A phenylalanine held between two prolines marks the site we are looking at, in a loop of a septum formation initiator family protein from Corynebacterium. Our binder is a 64-residue minibinder. Every structure and every effect on binding described here is computed, and none has been measured.

Here is the target: MHTPPTDEQLAIVAEQLGRTPRGVLAIAYTTPDNQPAVVKTAPKLGDGTPFPTLYYLTDPRLTAEASRLEVAQVMKWMEARLNADSDEGEDLRADYLAAHEHFLAERNAIEDLGTDFSGGGMPERVKCLHVLIAYALAEGPDRVRFGTEAVALAAEHGDLRGTAIPADWPTLDDLGITLAEAGEGLA

And here is the starting binder: MFKDLTKEERKLFKEFVKNTGAGHYMDKIIDKLKENGEYSPEVVAKFLKLFEYYLKYDEDEVFN

Predicted starting complex, target first:
Amino acid sequence: MHTPPTDEQLAIVAEQLGRTPRGVLAIAYTTPDNQPAVVKTAPKLGDGTPFPTLYYLTDPRLTAEASRLEVAQVMKWMEARLNADSDEGEDLRADYLAAHEHFLAERNAIEDLGTDFSGGGMPERVKCLHVLIAYALAEGPDRVRFGTEAVALAAEHGDLRGTAIPADWPTLDDLGITLAEAGEGLA
Amino acid sequence: MFKDLTKEERKLFKEFVKNTGAGHYMDKIIDKLKENGEYSPEVVAKFLKLFEYYLKYDEDEVFN
Repeated sequence: MHTPPTDEQLAIVAEQLGRTPRGVLAIAYTTPDNQPAVVKTAPKLGDGTPFPTLYYLTDPRLTAEASRLEVAQVMKWMEARLNADSDEGEDLRADYLAAHEHFLAERNAIEDLGTDFSGGGMPERVKCLHVLIAYALAEGPDRVRFGTEAVALAAEHGDLRGTAIPADWPTLDDLGITLAEAGEGLA
Repeated sequence: MFKDLTKEERKLFKEFVKNTGAGHYMDKIIDKLKENGEYSPEVVAKFLKLFEYYLKYDEDEVFN
């Protein structure tokens, strides 16, 4: 459901970012309250500059909450689970690798950068919740488990369900996680 | 790889990493490089390679 941006949507994105957005190909996610919130970006800008992000989070409510989750050490908690010697760890590693390969395939379909890195630390690290949240919101709750979890944490901690985040997004209970275990001071 | 950057480039990359939010990196680095008169696609590609390295390794390995 990625649509070319209207001039009005581009003006909103510029306001959200505090600058003219670069390389916007589409709006990849619009919030329940009608704000553009994820843009799909060109892998190369017009002057040849690499711009590998693909899905770029623009809604300030979501970016602020992503930053709060990062400060709370959620990424370290996710990496510990990713590396766990357990059935959960195996499932997370398989999910994260598949999400990484899909991300590369989507970006390469637009333009090949000649690199195998994708974003957010995929497939072996968790380094940016902004990228993972954008990716999950752009493609749905089944694409990248850590992104789905990060959106659900933002929905609960930031009280964003039904405004910045879809009302029907999986809950923390659906995902089997809690604010208390995920990050310092989130509960 | 970090040691291959100029003094100004190292400062800018550390500020990006310190603020977290790696997904915003490219816009912010482009803006800062233009303000400093140092922008080129080649300099941005250099930062992308260091960022790729940062995504794979711990901060101690990247910065030391």

That phenylalanine is the target's Phe51, covered by Met26, Asp27 and Ile30 of the binder's second helix. The binder's third helix runs past the target's Pro50 and Pro52 toward Phe117 and Lys127. Each mutant is made from the running best and compared with it.

We begin with D31E and A45G, together predicted to be harmless, though no improvement. The binder's Asp31 forms salt bridges with the target's Arg19 and Arg22, and the longer glutamate keeps only Arg22. Binder position 45 just grazes the target's Pro50 either way. We keep the starting design.

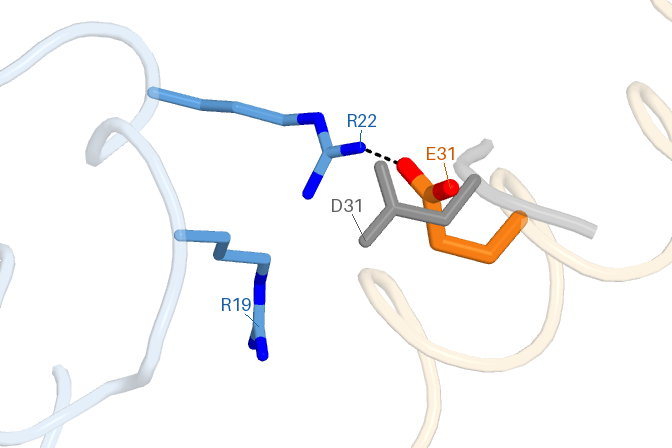
D31E beside the target's Arg19 and Arg22, with the old side chain gray, the new one orange and target residues blue. Throughout, dashed lines are the polar contacts of just the one model drawn; the discussion ignores those that don't recur across predictions.

The swap T20Q is predicted to be very helpful. Threonine, in the loop before the binder's second helix, only brushes the target's Glu70. Glutamine lies against the target's Gly120, Lys127 and Cys128 and hydrogen-bonds to the backbone of Gly121, probably thanks to its longer reach and amide tip. The binder's Gly21 also gains a backbone hydrogen bond to the target's Thr53. This becomes the running best.

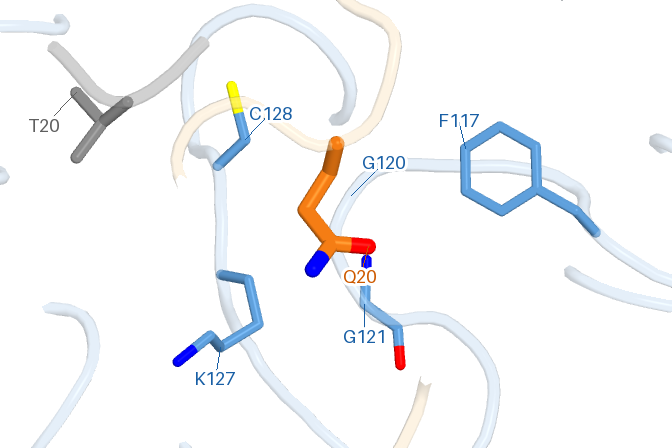
T20Q with the target's Phe117, Gly120, Gly121, Lys127 and Cys128, the old binder laid onto the new pose.

Combining N19V, D27Q and K56E is predicted to be very harmful, and the mutant cannot be placed reliably. The binder's Asn19 and Lys56 make little or no contact, whereas its Asp27 pairs with the target's Arg19 and Arg22 and hydrogen-bonds to Tyr56. Losing that charge is a plausible cause, though the swaps are not separated.

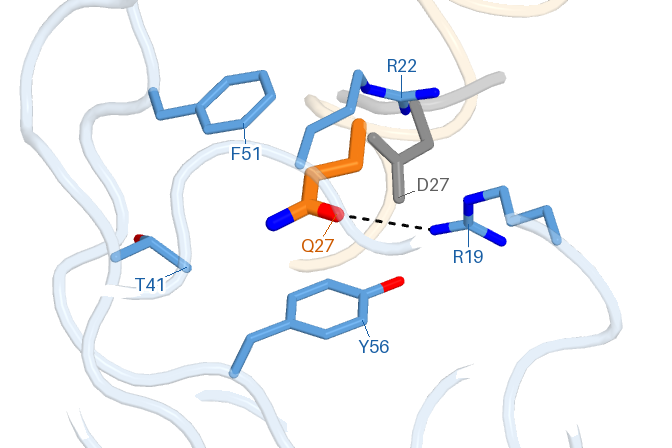
D27Q among the target's Arg19, Arg22, Phe51 and Tyr56.

L48I, in the third helix, is predicted to be very harmful. Leucine touches the target's Pro50, Pro52 and Phe117; isoleucine, which branches nearer the backbone, keeps only the prolines. Losing Phe117 may unsettle this pose, since the binder's Gln20 and Gly21 lose contacts too.

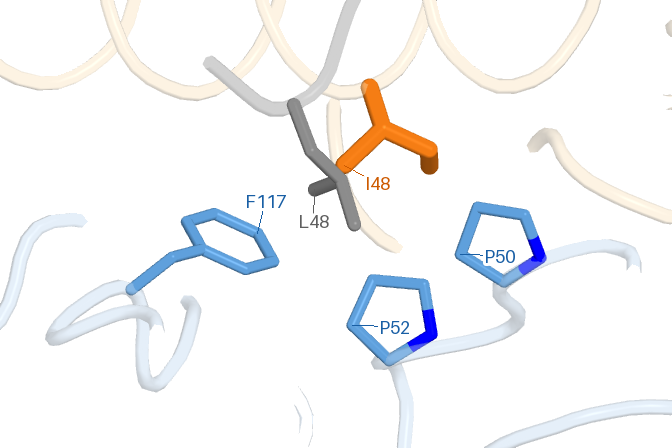
L48I beside the target's Pro50, Pro52 and Phe117.

The mutant carrying D27W and F51M is predicted to be harmful. The binder's own residue 51 touches the target's Phe117 before and after. Tryptophan at 27 spreads across the target's Leu17, Pro21, Phe51 and their neighbors, but gives up the salt bridges to Arg19 and Arg22. Extra surface may be a poor trade for matched charge.

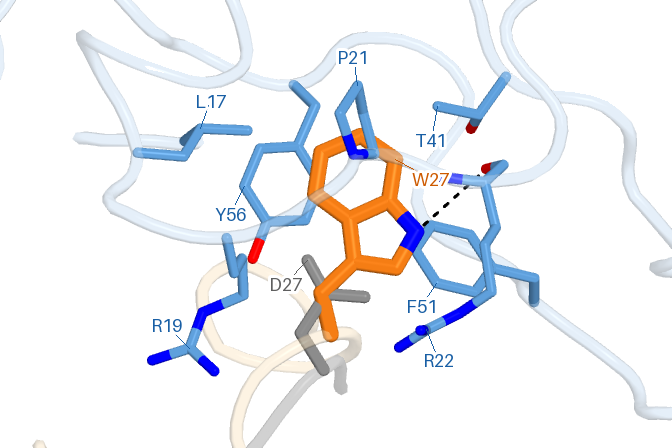
D27W with the target's Leu17, Arg19, Pro21, Arg22, Phe51 and Tyr56.

With Q20Y, the predicted effect is harmful. Tyrosine makes no lasting contact where glutamine meets the target's Gly120, Gly121, Lys127 and Cys128. A rigid ring presumably cannot follow the path of the slim, flexible amide.

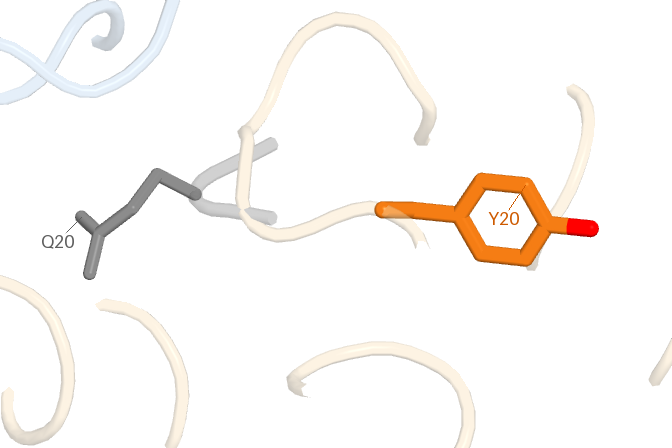
Q20Y, with the old binder laid onto the new pose.

Next comes M26R, predicted to be very harmful. Methionine rests against the target's Phe51 and Pro52, and with arginine no convincing arrangement emerges. The likely difficulty is burying a long, charged side chain on a nonpolar patch.

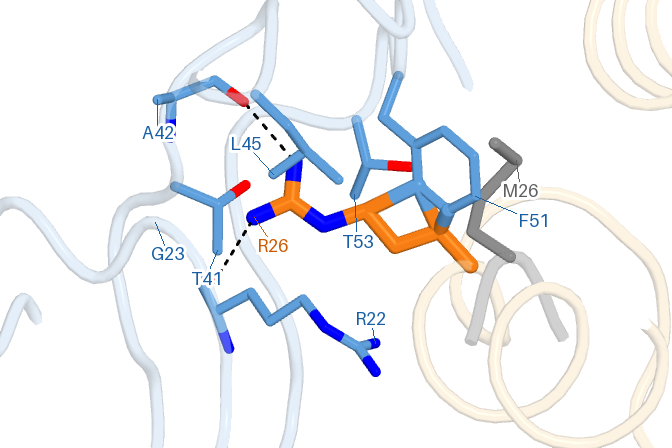
M26R near the target's Arg22, Leu45, Phe51 and Thr53.

At the same position, M26F is predicted to be harmful. The ring keeps methionine's contacts with the target's Phe51 and Pro52, but the binder's loop loses its hold on the target's Gly120, Lys127 and Thr53. Perhaps the added bulk is accommodated at the loop's expense.

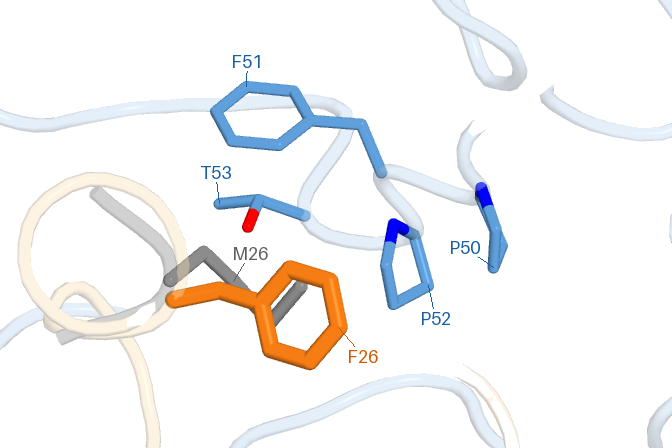
M26F beside the target's Pro50, Phe51, Pro52 and Thr53.

Together, Q20F, D31W and A45V are predicted to be very harmful, leaving no trustworthy pose. They remove the amide that bonds to the target's Gly121 and the acid that pairs with its Arg19 and Arg22, and add bulk beside its Pro50. Any of these could contribute.

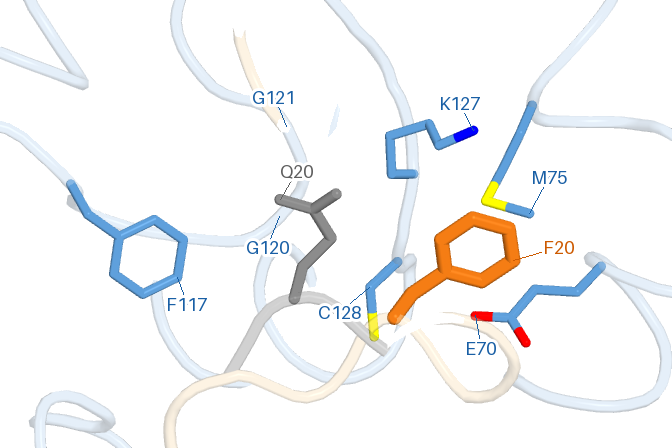
Q20F with the target's Glu70, Phe117, Gly121, Lys127 and Cys128, the mutant laid onto the earlier design's pose.

The loop swap H24R is predicted to be harmful. Like histidine, arginine lies against the target's Tyr56 and His130, but it trades a backbone hydrogen bond to Tyr56 for a hydrogen bond to His130. The binder's Glu52 also loses its bond to the backbone of the target's Asp116. These modest changes do not clearly explain the result.

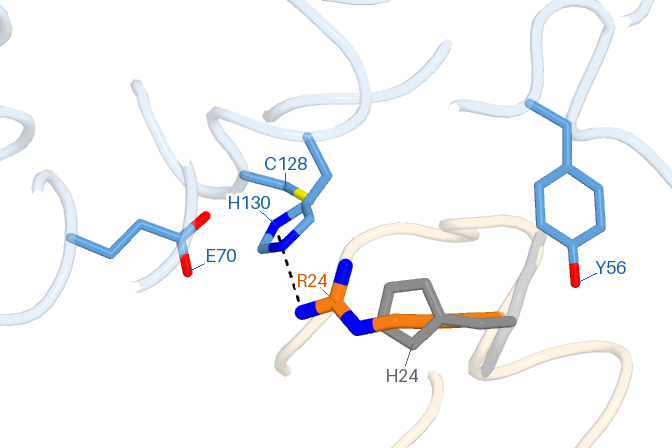
H24R among the target's Tyr56, Glu70, Cys128 and His130.

Now take K34E, P41Y and E59W, a set predicted to be very harmful. No dependable pose remains. Glutamate at 34 ought to relieve repulsion from the target's Arg22, but the binder also gives up Pro41, which nestles against the target's Asp47, Gly48 and Thr49, and Glu59, which pairs with the target's Lys127. Those losses may outweigh any relief.

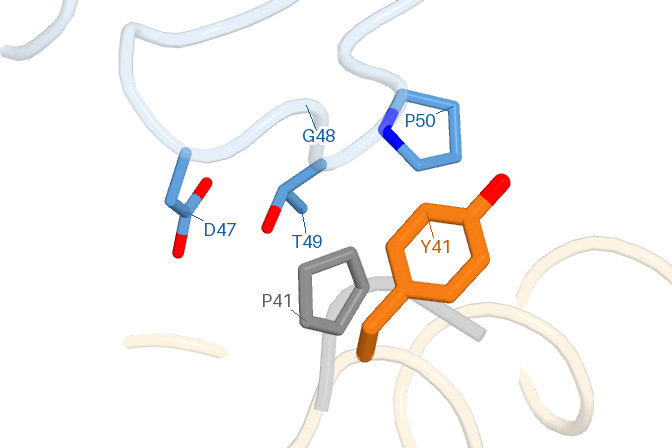
P41Y beside the target's Asp47, Gly48, Thr49 and Pro50.

On its own, G21Q is predicted to be harmful. Glycine's backbone hydrogen bond to the target's Thr53 disappears, glutamine finds no steady partner, and the binder's Gln20 slips off the target's Gly120 and Lys127. The loop may need a backbone shape that glycine adopts most easily.

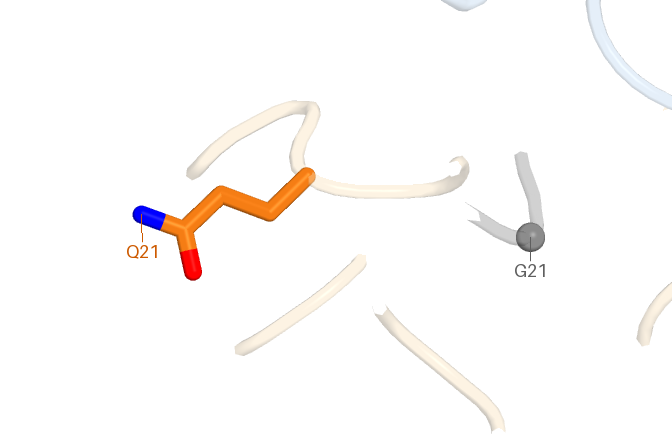
G21Q, with the old binder laid onto the new pose.

For Q20T, G23E and E59D, the combined effect is predicted to be harmful. The pose shifts, and the binder's Glu23 reaches the target's Phe117, Cys128 and Val131 and bonds to the backbone of Gly120. Meanwhile, binder position 20 falls back to the target's Glu70, and the shorter acid at 59 loses the target's Lys127. The new contacts apparently fail to repay the old.

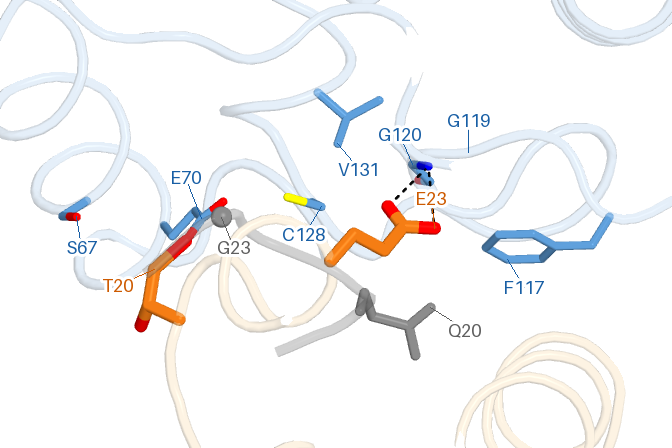
G23E and Q20T with the target's Glu70, Phe117, Gly120, Cys128 and Val131, the old binder laid onto the new pose.

Q20D, M26V and D58E are jointly predicted to be harmful. The binder's Asp20 bonds to the target's His130 but sits near its Glu70. Glutamate at 58 gains a salt bridge to the target's Arg125 but approaches its Glu79, and valine at 26 keeps the target's Phe51 while losing Pro52. Repulsion between acids may be part of the cost.

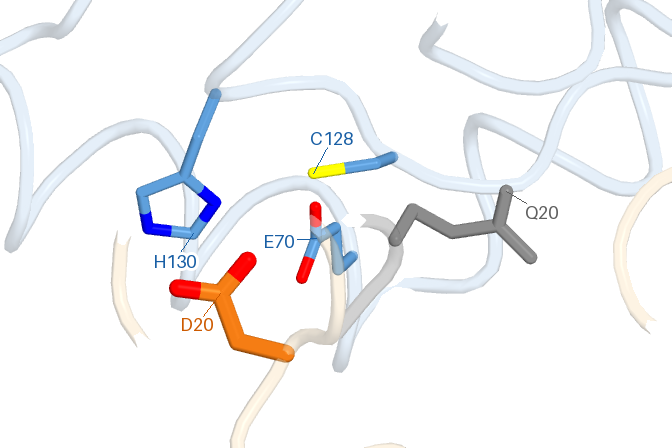
Q20D with the target's Glu70, Cys128 and His130, the old binder laid onto the new pose.

The mutant with Q20D, M26G and D27T is predicted to be very harmful, and its position on the target is uncertain. It removes the side chains that engage the target's Gly121, Pro52, Arg19 and Arg22 all at once, so we cannot apportion blame. The running best still carries T20Q alone.

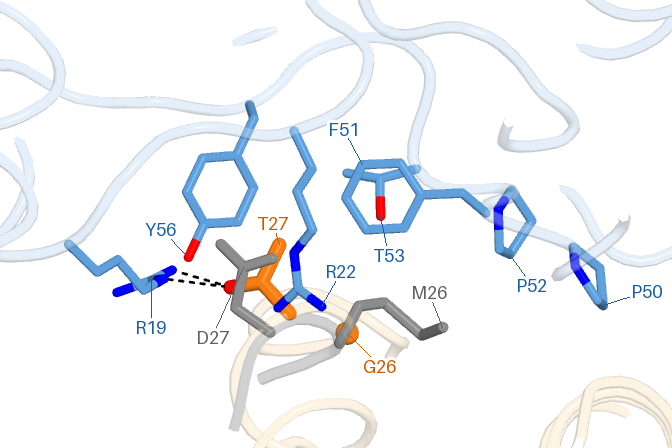
D27T and M26G near the target's Arg19, Arg22, Phe51, Pro52 and Tyr56.

Pairing G23A with M26S is predicted to be helpful. Alanine exchanges glycine's backbone bond to the target's Tyr56 for contact with His130, while serine keeps the target's Phe51, releases Pro52 and hydrogen-bonds to Thr53. The pose shifts: the binder's Ala22 meets the target's Cys128 and its His24 bonds to the backbone of the target's Leu57, although its Gln20 and Gly21 lose contacts. Small side chains may let the loop reseat, but neither swap can take sole credit. This is our new running best.

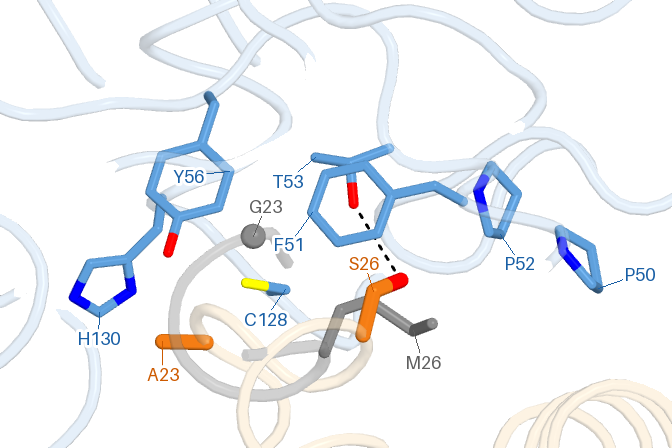
M26S and G23A with the target's Phe51, Pro52, Thr53, Tyr56, Cys128 and His130.

Adding E38L, V43T and L48I is predicted to be helpful. Binder positions 38 and 43 have no stable target contact before or after, position 48 keeps the target's Pro50 and Pro52, and the binder's Ser26 loses its bond to the target's Thr53. The contacts do not explain the gain. L48I, very harmful in the earlier prediction, may be tolerated now because leucine has already left the target's Phe117. We carry all three forward.

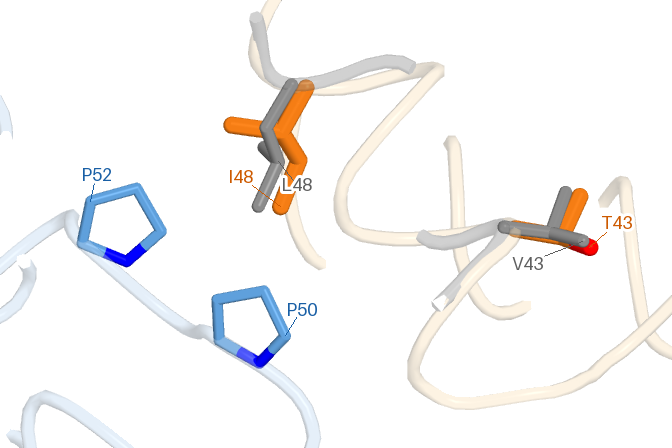
L48I and V43T with the target's Pro50 and Pro52.

That mutant is the overall best, predicted to be far better than the start. It carries T20Q, G23A, M26S, E38L, V43T and L48I.

Here is its sequence: MFKDLTKEERKLFKEFVKNQGAAHYSDKIIDKLKENGLYSPETVAKFIKLFEYYLKYDEDEVFN

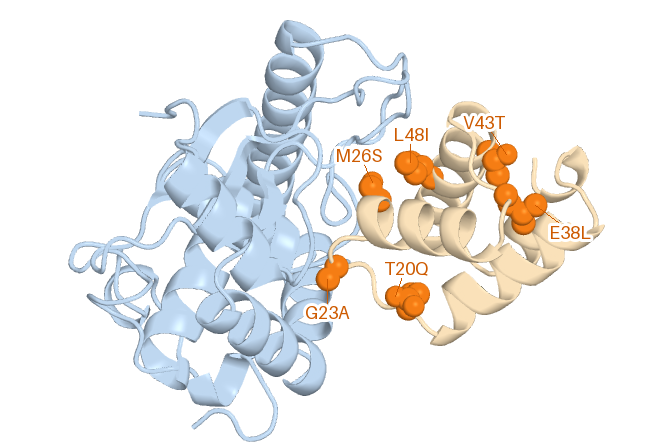
The whole final complex, target pale blue and binder pale orange, with side chains that differ from the start as orange spheres.

So what does this target want? The predictions favor acids facing its Arg19 and Arg22: aspartate at binder position 27, and aspartate or glutamate at 31. They favor nonpolar cover for the target's loop from Thr49 to Pro52, supplied by the binder's Ile30, Pro41, Val44, Ala45 and residue 48, where the choice of leucine or isoleucine seems to depend on the pose. At the edges, the binder's Tyr39 hydrogen-bonds to the target's Asp47 and Thr49, while the binder's Glu52, Leu55 and Lys56 meet the target's patch of Phe117, Glu124 and Lys127.

In and beside the binder's loop, the predictions favor glycine at 21, histidine at 24, and small residues at 22, 23 and 26 against the target's Cys128, His130 and Phe51, with alanine at 23 and serine at 26 supported only as a pair. Glutamine is the best residue tried at 20, although its contacts do not persist in the final pose. The predictions argue against aromatic rings at 20, arginine at 24, arginine or phenylalanine at 26, and any of the tested combinations that remove the charge at 27.